# Reading a nanobody interface through its replacements

The target is a helix-turn-helix transcriptional regulator from Candidatus Saccharibacteria, possibly a single domain of it.

Target sequence: MTRTAHKRSACPISYSLDLFGDKWTLLIMRDVLLFGRCYFREFARDERIASNILADRLARLESAGLLDKQRDPLQGNQYIYSPTDSSWQLLPLLVELLFWGACADPHAAVSDDYRTTIAQEKDLLKQEIMLAAKTGTFVDYYHNTMGIQG

Starting nanobody sequence: QVQLQESGGGLVQPGGSLRLSCAASGDTGSLVTMGWYRQAPGHQRELVAVKFALLFILYTESVKGRFTISRDNARKMVYLQMNSLKPEDTAVYYCNAGSLSFRGGRLDVYEYWGQGTQVTVSS

Predicted starting complex, target first:
Amino acid sequence: MTRTAHKRSACPISYSLDLFGDKWTLLIMRDVLLFGRCYFREFARDERIASNILADRLARLESAGLLDKQRDPLQGNQYIYSPTDSSWQLLPLLVELLFWGACADPHAAVSDDYRTTIAQEKDLLKQEIMLAAKTGTFVDYYHNTMGIQG
Amino acid sequence: QVQLQESGGGLVQPGGSLRLSCAASGDTGSLVTMGWYRQAPGHQRELVAVKFALLFILYTESVKGRFTISRDNARKMVYLQMNSLKPEDTAVYYCNAGSLSFRGGRLDVYEYWGQGTQVTVSS
């Protein structure tokens, strides 16, 4: 097929898919923003991502200004990946994806009480998750409200 | 702005009980968390318990099973029932509340603090 020099459409969702339109990139952002993970070895561990793909996705996120990469001052042979102001703008999106998946998949690892809370108190629950993420308490929040895997 | 006022501190013998109360006033509609921290002389302020507006509660390990936090969202009150008190629970207890702002693409956390109430556990 002859490739034209192109932008795809001017649709903002199309732009977002150029960065996030794969299986792993938003899960890396989940690991950083919700679970407070910051080391290469921690990212997407249960998703069977190949190391070269993970390295490529982290580099793309850094180039997009969604992660800062710094040498670990305590262990100089590894890097710490940190969120930026721009990456925190994604947190509401991740929470809505979580809610949709929790309600759409009957086998999702969430309780029926949690699904009921999403249906009845969505805006407040979203604020709670975002506060827990920003303050570093989401892992405890998750284990105590959703009761499933971290 | 949110103002927090604690009450219920005092002197109690080991094994005794106290109930702390905290009232929030002002712009309280945005509060997501209310809870309690404590600070003993020469120590950093530490979390005791926090209650989110829905169901989530977090306790520091040393108080689990002895302290119970409860929250009245409608009245903007939080309570700490402290049972089986020990001398190491002696501290100034501070009411704390948290809110979240997502404005202009920025996610900001705001914290509010009371002035503290003294709890002393001694024979």

All structures and binding outcomes here come from calculation, and none has been measured. Numbering runs sequentially along each chain, not by an antibody scheme.

The site is mostly helical. At the start, the nanobody's CDR1 loop rests on target Gln127, Glu128 and Leu131. CDR2 covers the stretch from Glu121 to Ala132 and reaches Asp140 through Thr145. CDR3 lies over Met130, Leu131 and Lys134 and extends to Gln89 and Pro92.

Each round makes replacements in the nanobody and compares the variant with the incumbent, the best design so far.

## Round 1: Phe52Lys/Leu54Arg/Ile57His/Gly105His

What follows from three replacements in CDR2 and one in CDR3?

Result: The set is predicted to weaken binding, and no reliable pose emerges. In the incumbent, Phe52 lies against target Glu128, Ala132 and Tyr141, and Leu54 against Glu121, Leu124, Leu125 and Glu128. Ile57 has no lasting contact, while the Gly105 backbone hydrogen-bonds to target Gln89. Positive charges might seem suited to the glutamates, but probably make poor substitutes for nonpolar packing.

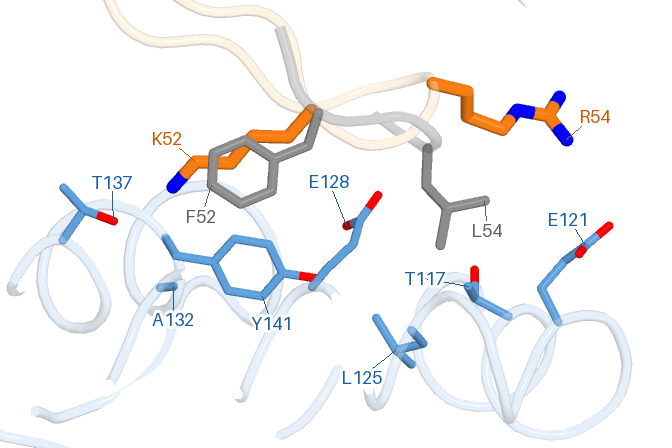
Leu54Arg/Phe52Lys, laid onto the earlier pose near Glu121, Leu125, Glu128 and Tyr141, with old side chains gray, new ones orange and target residues blue. These views use one predicted model apiece and draw its polar contacts as dashes; the text counts only contacts that most of the models share.

## Round 2: Phe52Arg/Phe102Val

How does the design respond to exchanging a phenylalanine in each of CDR2 and CDR3?

Result: The pair is computed to be strongly unfavorable. With no dependable pose, only the old contacts offer clues: Phe52 meets target Tyr141 at one end of the site, and Phe102 meets Gln89 and Pro92 at the other. Either loss could matter.

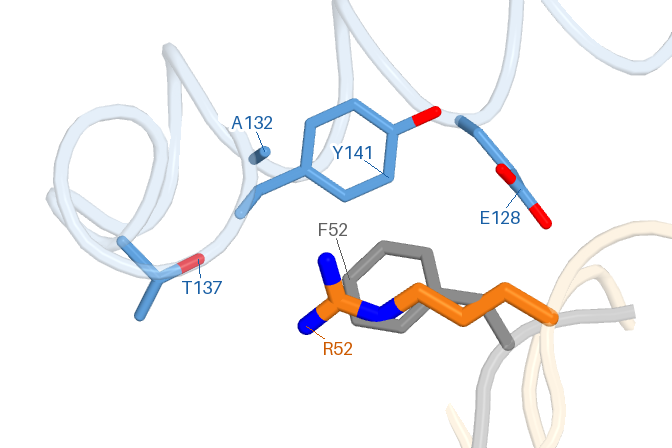
Phe52Arg beside target Glu128, Ala132 and Tyr141.

## Round 3: Phe52Leu/Leu54Ala

What if two CDR2 side chains shrink but stay nonpolar?

Result: The calculation heavily disfavors this variant and cannot place it confidently. Leucine lacks the flat ring that meets target Tyr141, and alanine has little reach toward Leu124 and Leu125. Shape and volume seem to matter alongside hydrophobicity.

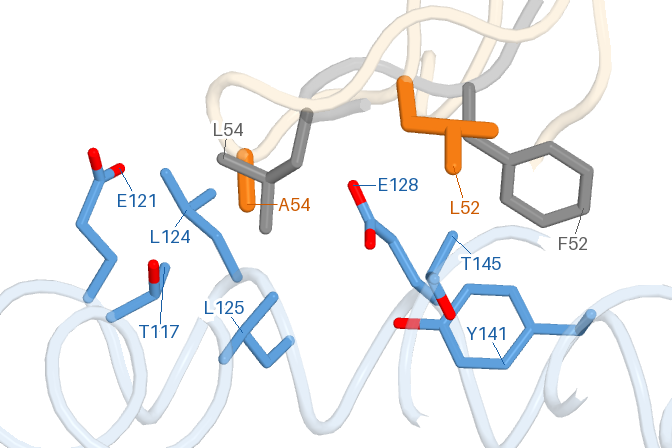
Leu54Ala/Phe52Leu near target Leu124, Leu125, Glu128 and Tyr141.

## Round 4: Val32Phe/Leu54Tyr/Leu58Glu/Phe102Thr

Where do changes across all three loops lead?

Result: The predicted effect is strongly negative, and the pose is uncertain. Val32 normally sits against target Gln127, Glu128 and Leu131, so rings here and at nanobody position 54 may crowd the same helix. Leu58 only grazes target Thr137 and Asp140, and the Phe102 ring is also removed. No single cause can be picked out.

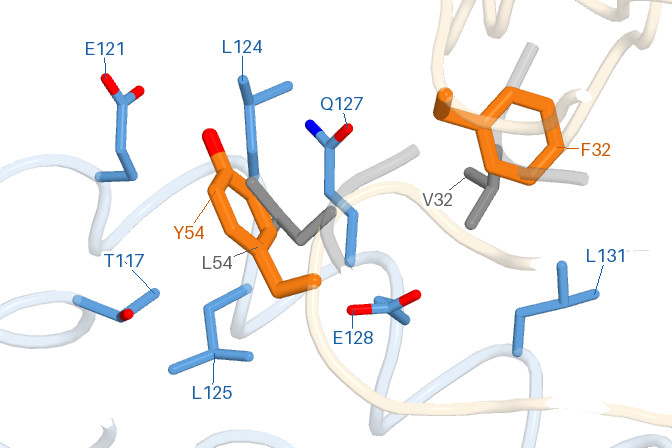
Leu54Tyr/Val32Phe near target Leu124, Leu125, Gln127, Glu128 and Leu131.

## Round 5: Leu54Tyr/Leu100Arg/Phe102Asn/Leu107Tyr

How does tyrosine at 54 fare alongside a more polar CDR3?

Result: The combination is predicted to be very damaging, leaving no trustworthy pose. The incumbent's Leu100 covers target Gln127, Met130 and Leu131, a largely nonpolar patch that plausibly suits arginine poorly. Leu107, which lies along target Lys134, also gives way to something bulkier.

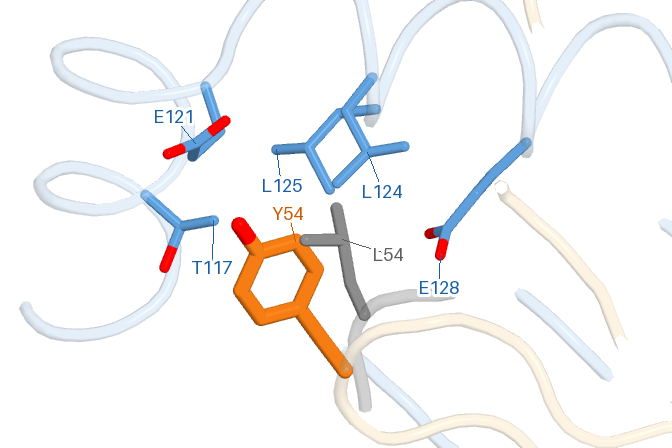
Leu54Tyr near target Glu121, Leu124, Leu125 and Glu128.

## Round 6: Leu54Tyr/Leu58Met/Leu100Phe/Phe102Asn

What happens when Leu54Tyr/Phe102Asn comes with nonpolar replacements at 58 and 100?

Result: This too is predicted to weaken binding greatly, with no settled pose. Keeping a hydrophobic residue for target Met130 and Leu131 does not rescue the variant. Leu54Tyr is common to rounds 4 through 6 and may be too bulky, though it is never tested alone.

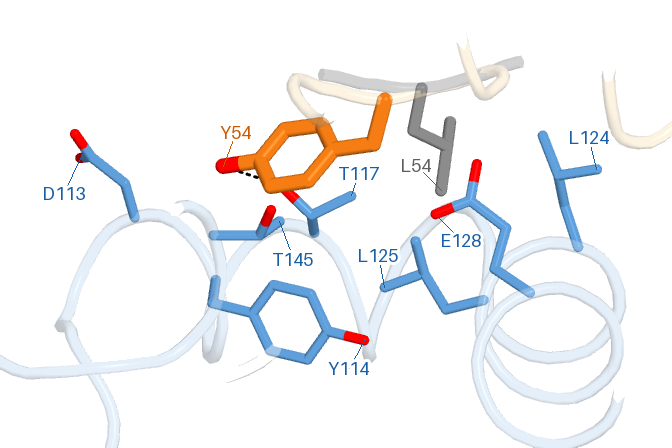
Leu54Tyr near target Tyr114, Leu124, Leu125 and Glu128.

## Round 7: Phe52Arg/Phe102Ala

What does arginine at 52 do when paired with alanine at 102?

Result: The pair is strongly disfavored by the calculation, and its placement is unresolved. As in round 2, the rings that meet target Tyr141 and Pro92 disappear together, so their contributions remain entangled.

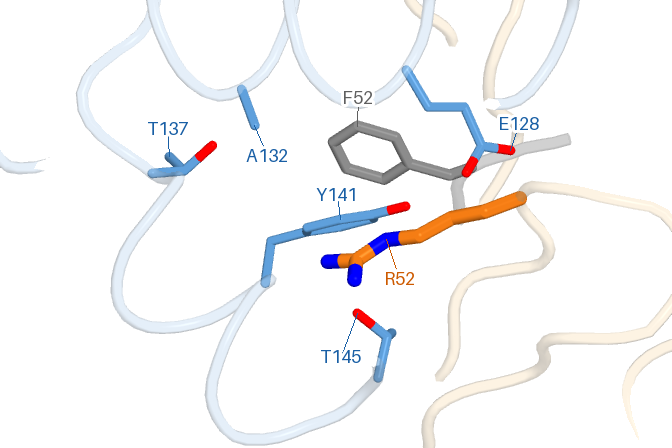
Phe52Arg near target Glu128, Ala132, Tyr141 and Thr145.

## Round 8: Phe52Arg/Leu58Lys

How do two positive charges in CDR2 fare with CDR3 untouched?

Result: They are computed to be highly unfavorable, again without a reliable pose. Phe102 is intact and Leu58 has little contact to lose, so suspicion falls on removing Phe52 from beside target Ala132 and Tyr141.

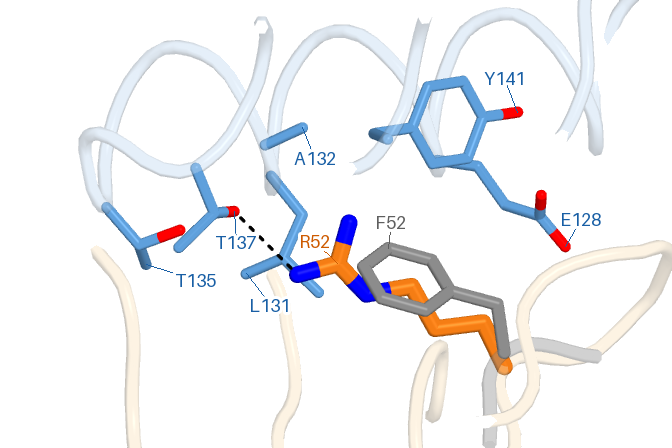
Phe52Arg near target Glu128, Leu131, Ala132 and Tyr141.

## Round 9: Val32Ser/Leu107Gln

What comes of polar side chains in CDR1 and CDR3?

Result: The predicted effect is sharply negative, and no convincing complex forms. Val32 shields target Leu131, while Leu107 lies along Lys134 and bonds to it through the backbone. Glutamine could keep that bond, so lost nonpolar contact at either position is the likelier explanation.

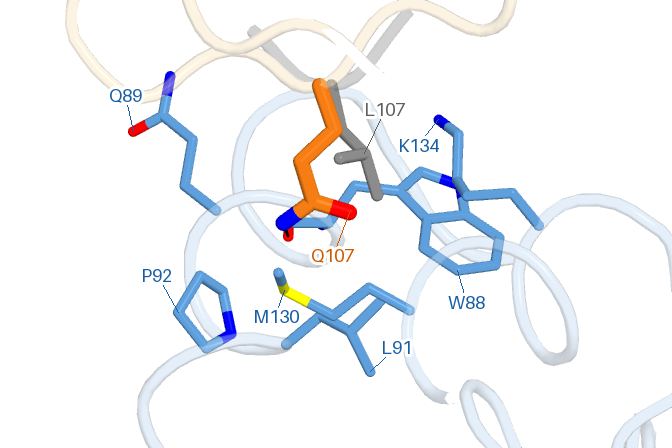
Leu107Gln near target Trp88, Met130 and Lys134.

## Round 10: Phe52His/Leu58His

What is the effect of two histidines in CDR2?

Result: They are predicted to be severely damaging, and the pose stays undetermined. Histidine offers a ring, but a smaller, more polar one than Phe52, which may fit the surface around target Ala132 and Tyr141 poorly.

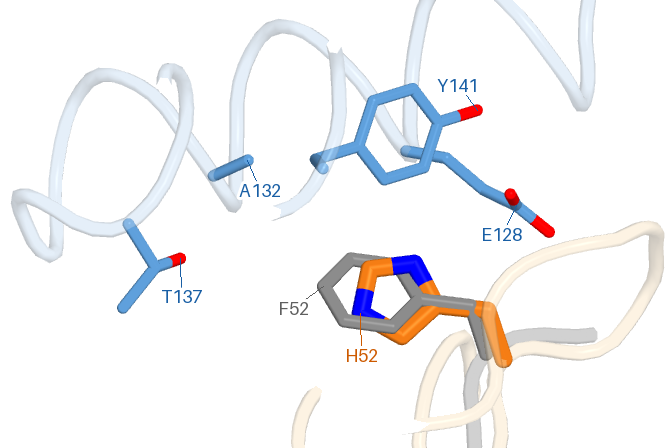
Phe52His beside target Glu128, Ala132 and Tyr141.

## Round 11: Phe56Tyr/Phe102Glu

What if CDR2 gains a hydroxyl and CDR3 an acid?

Result: The pair is predicted to be tolerated, roughly matching the incumbent, which stays. Tyr56 keeps the ring's contacts with target Asp140, Tyr141, Asn144 and Thr145 and adds a hydrogen bond to Asp140. Glu102 leaves Gln89 and Pro92 and merely brushes Met130, and the bond from nanobody Gly105 to Gln89 is lost. Gains may offset losses, but Phe102 appears dispensable here, which points further toward position 52 in rounds 2 and 7.

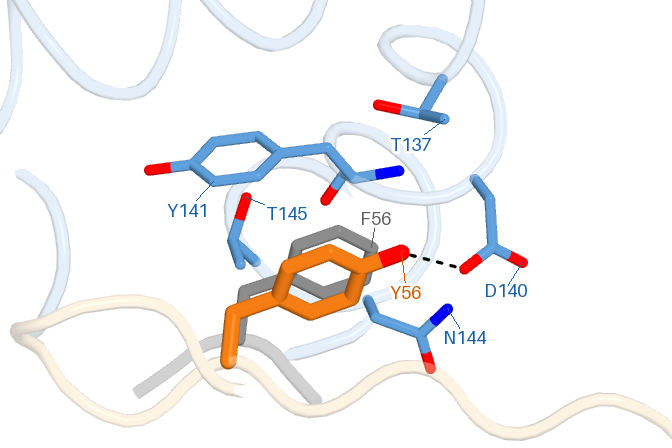
Phe56Tyr near target Asp140, Tyr141, Asn144 and Thr145.

## Round 12: Leu54Val/Leu55Ile

How do two neighboring β-branched residues affect CDR2?

Result: The pair is predicted to strengthen binding, and both replacements enter the incumbent. Val54 retains contact with target Glu121, Leu124 and Leu125, along with its backbone bond to Glu128. Whereas Leu55 has no persistent contact, Ile55 nestles against target Tyr114, Leu125 and Thr145. The backbones of Ile55 and Phe56 now also hydrogen-bond to Glu128. A few contacts fade, including nanobody Phe52 with Tyr141, but branching near the backbone may help the loop settle around the glutamate.

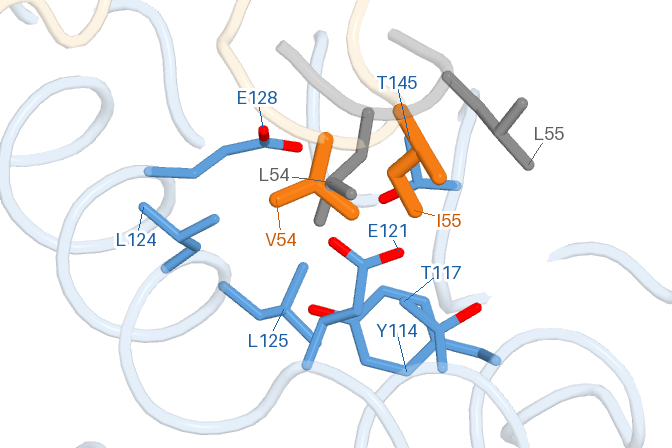
Leu54Val/Leu55Ile near target Tyr114, Leu124, Leu125, Glu128 and Thr145.

## Round 13: Phe52Arg/Leu100Ile

How does the revised design take arginine at 52 and isoleucine at 100?

Result: The calculation strongly disfavors the pair and finds no secure pose. The incumbent's Phe52 rests on target Glu128, Leu131 and Ala132. Leu100Ile, facing Met130 and Leu131, is chemically mild, so Phe52Arg is the more plausible cause.

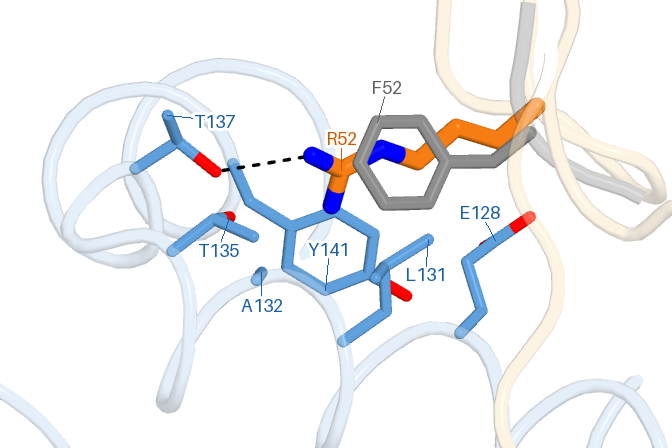
Phe52Arg near target Glu128, Leu131, Ala132 and Tyr141.

## Round 14: Thr33Ser/Arg106Lys

What do two conservative replacements in CDR1 and CDR3 bring?

Result: They are computed to be favorable, and both are carried forward. Ser33, like the threonine it replaces, only skims target Leu131. Arg106 lies against target Asp85, and Lys106 adds a salt bridge to that contact. Elsewhere, the backbone of nanobody Ile57 gains a hydrogen bond to target Asn144. The charge pairing may help, though neither replacement is tested separately.

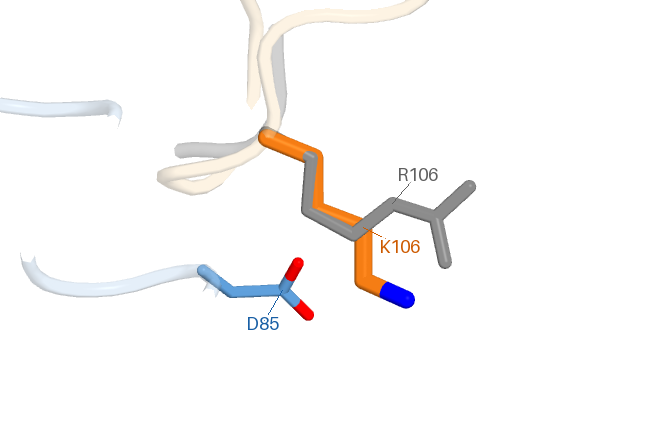
Arg106Lys beside target Asp85.

## Round 15: Leu31Ile/Leu58Glu/Gly98Leu/Gly105His

What happens when two CDR3 glycines gain side chains, with further changes in CDR1 and CDR2?

Result: The set is predicted to be advantageous, and all four replacements join the incumbent. Leu98 rests on target Leu131, which glycine hardly reaches. His105 keeps the backbone bond to target Gln89 and adds packing and further hydrogen bonding there. Nanobody Phe102 gains contact with target Trp88, and Phe52 regains Tyr141.

Position 31 stays clear of the target. Glu58 trades packing on Thr137 and Asp140 for a like charge near Asp140, and nanobody Phe56 loses some contacts, so the benefit probably comes from CDR3. Gly105His and Leu58Glu also appear in the disfavored variants of rounds 1 and 4, showing how little a combined outcome says about each member.

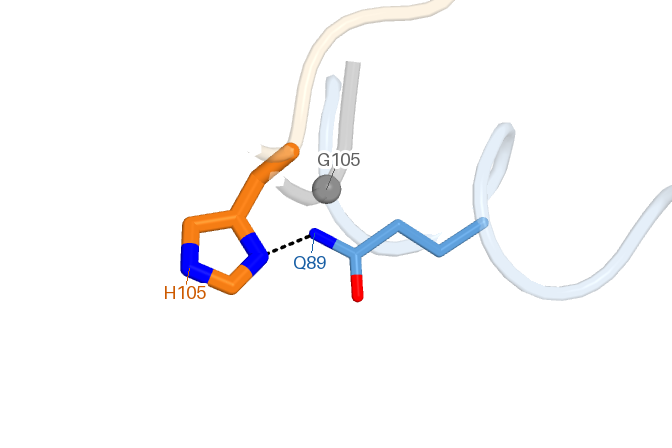
Gly105His beside target Gln89.

## Round 16: Phe102Trp/His105Gly

How does CDR3 respond to a larger ring at 102 and a return to glycine at 105?

Result: The predicted effect is about neutral, so the incumbent stands. Trp102 touches target Gln89 and Pro92 but not Trp88, and Gly105 keeps only the backbone bond to Gln89. The salt bridge from Lys106 to target Asp85, absent in the incumbent, reappears and may compensate. His105 does not seem essential.

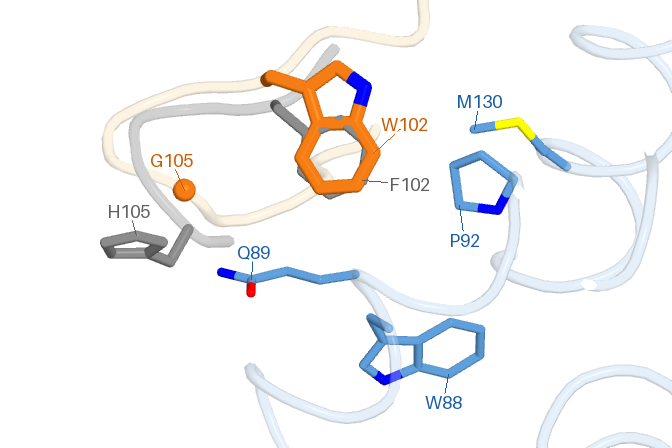
Phe102Trp/His105Gly near target Trp88, Gln89 and Pro92.

## The resulting design

The best design comes from round 15 and carries Leu31Ile/Thr33Ser/Leu54Val/Leu55Ile/Leu58Glu/Gly98Leu/Gly105His/Arg106Lys. It is predicted to bind far more strongly than the starting nanobody, with a confidently modelled interface.

Final nanobody sequence: QVQLQESGGGLVQPGGSLRLSCAASGDTGSIVSMGWYRQAPGHQRELVAVKFAVIFIEYTESVKGRFTISRDNARKMVYLQMNSLKPEDTAVYYCNALSLSFRGHKLDVYEYWGQGTQVTVSS

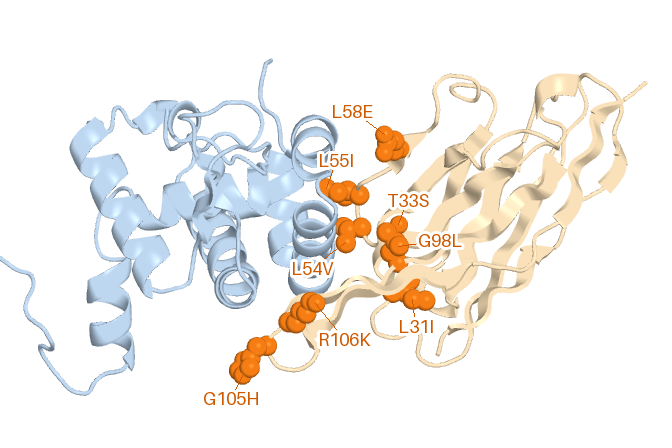
The whole final complex, with the target pale blue, the nanobody pale orange and side chains that differ from the start as orange spheres.

## What this target wants from a binder

The predictions favor nonpolar cover for the target surface from Leu124 to Lys134. In CDR2, that means Phe52 against Leu131, Ala132 and Tyr141, compact branched residues at 54 and 55 around Leu125, and an aromatic ring at 56 by Tyr141. Target Glu128 is met by backbone hydrogen bonds from nanobody positions 53 through 56.

Aliphatic side chains at nanobody positions 32, 98, 100, 107 and 109 cover target Leu131, Met130 and Lys134. The edge near Gln89 and Pro92 appears more permissive, accepting several residues at nanobody 102 and glycine or histidine at 105. Lysine at 106 suits nearby Asp85.

The calculations argue most consistently against replacing Phe52, even with a positive charge beside Glu128. They also discourage alanine, tyrosine or arginine at 54, and making 32 and 107 polar together. Every round combines replacements, so these preferences for individual positions remain inferences.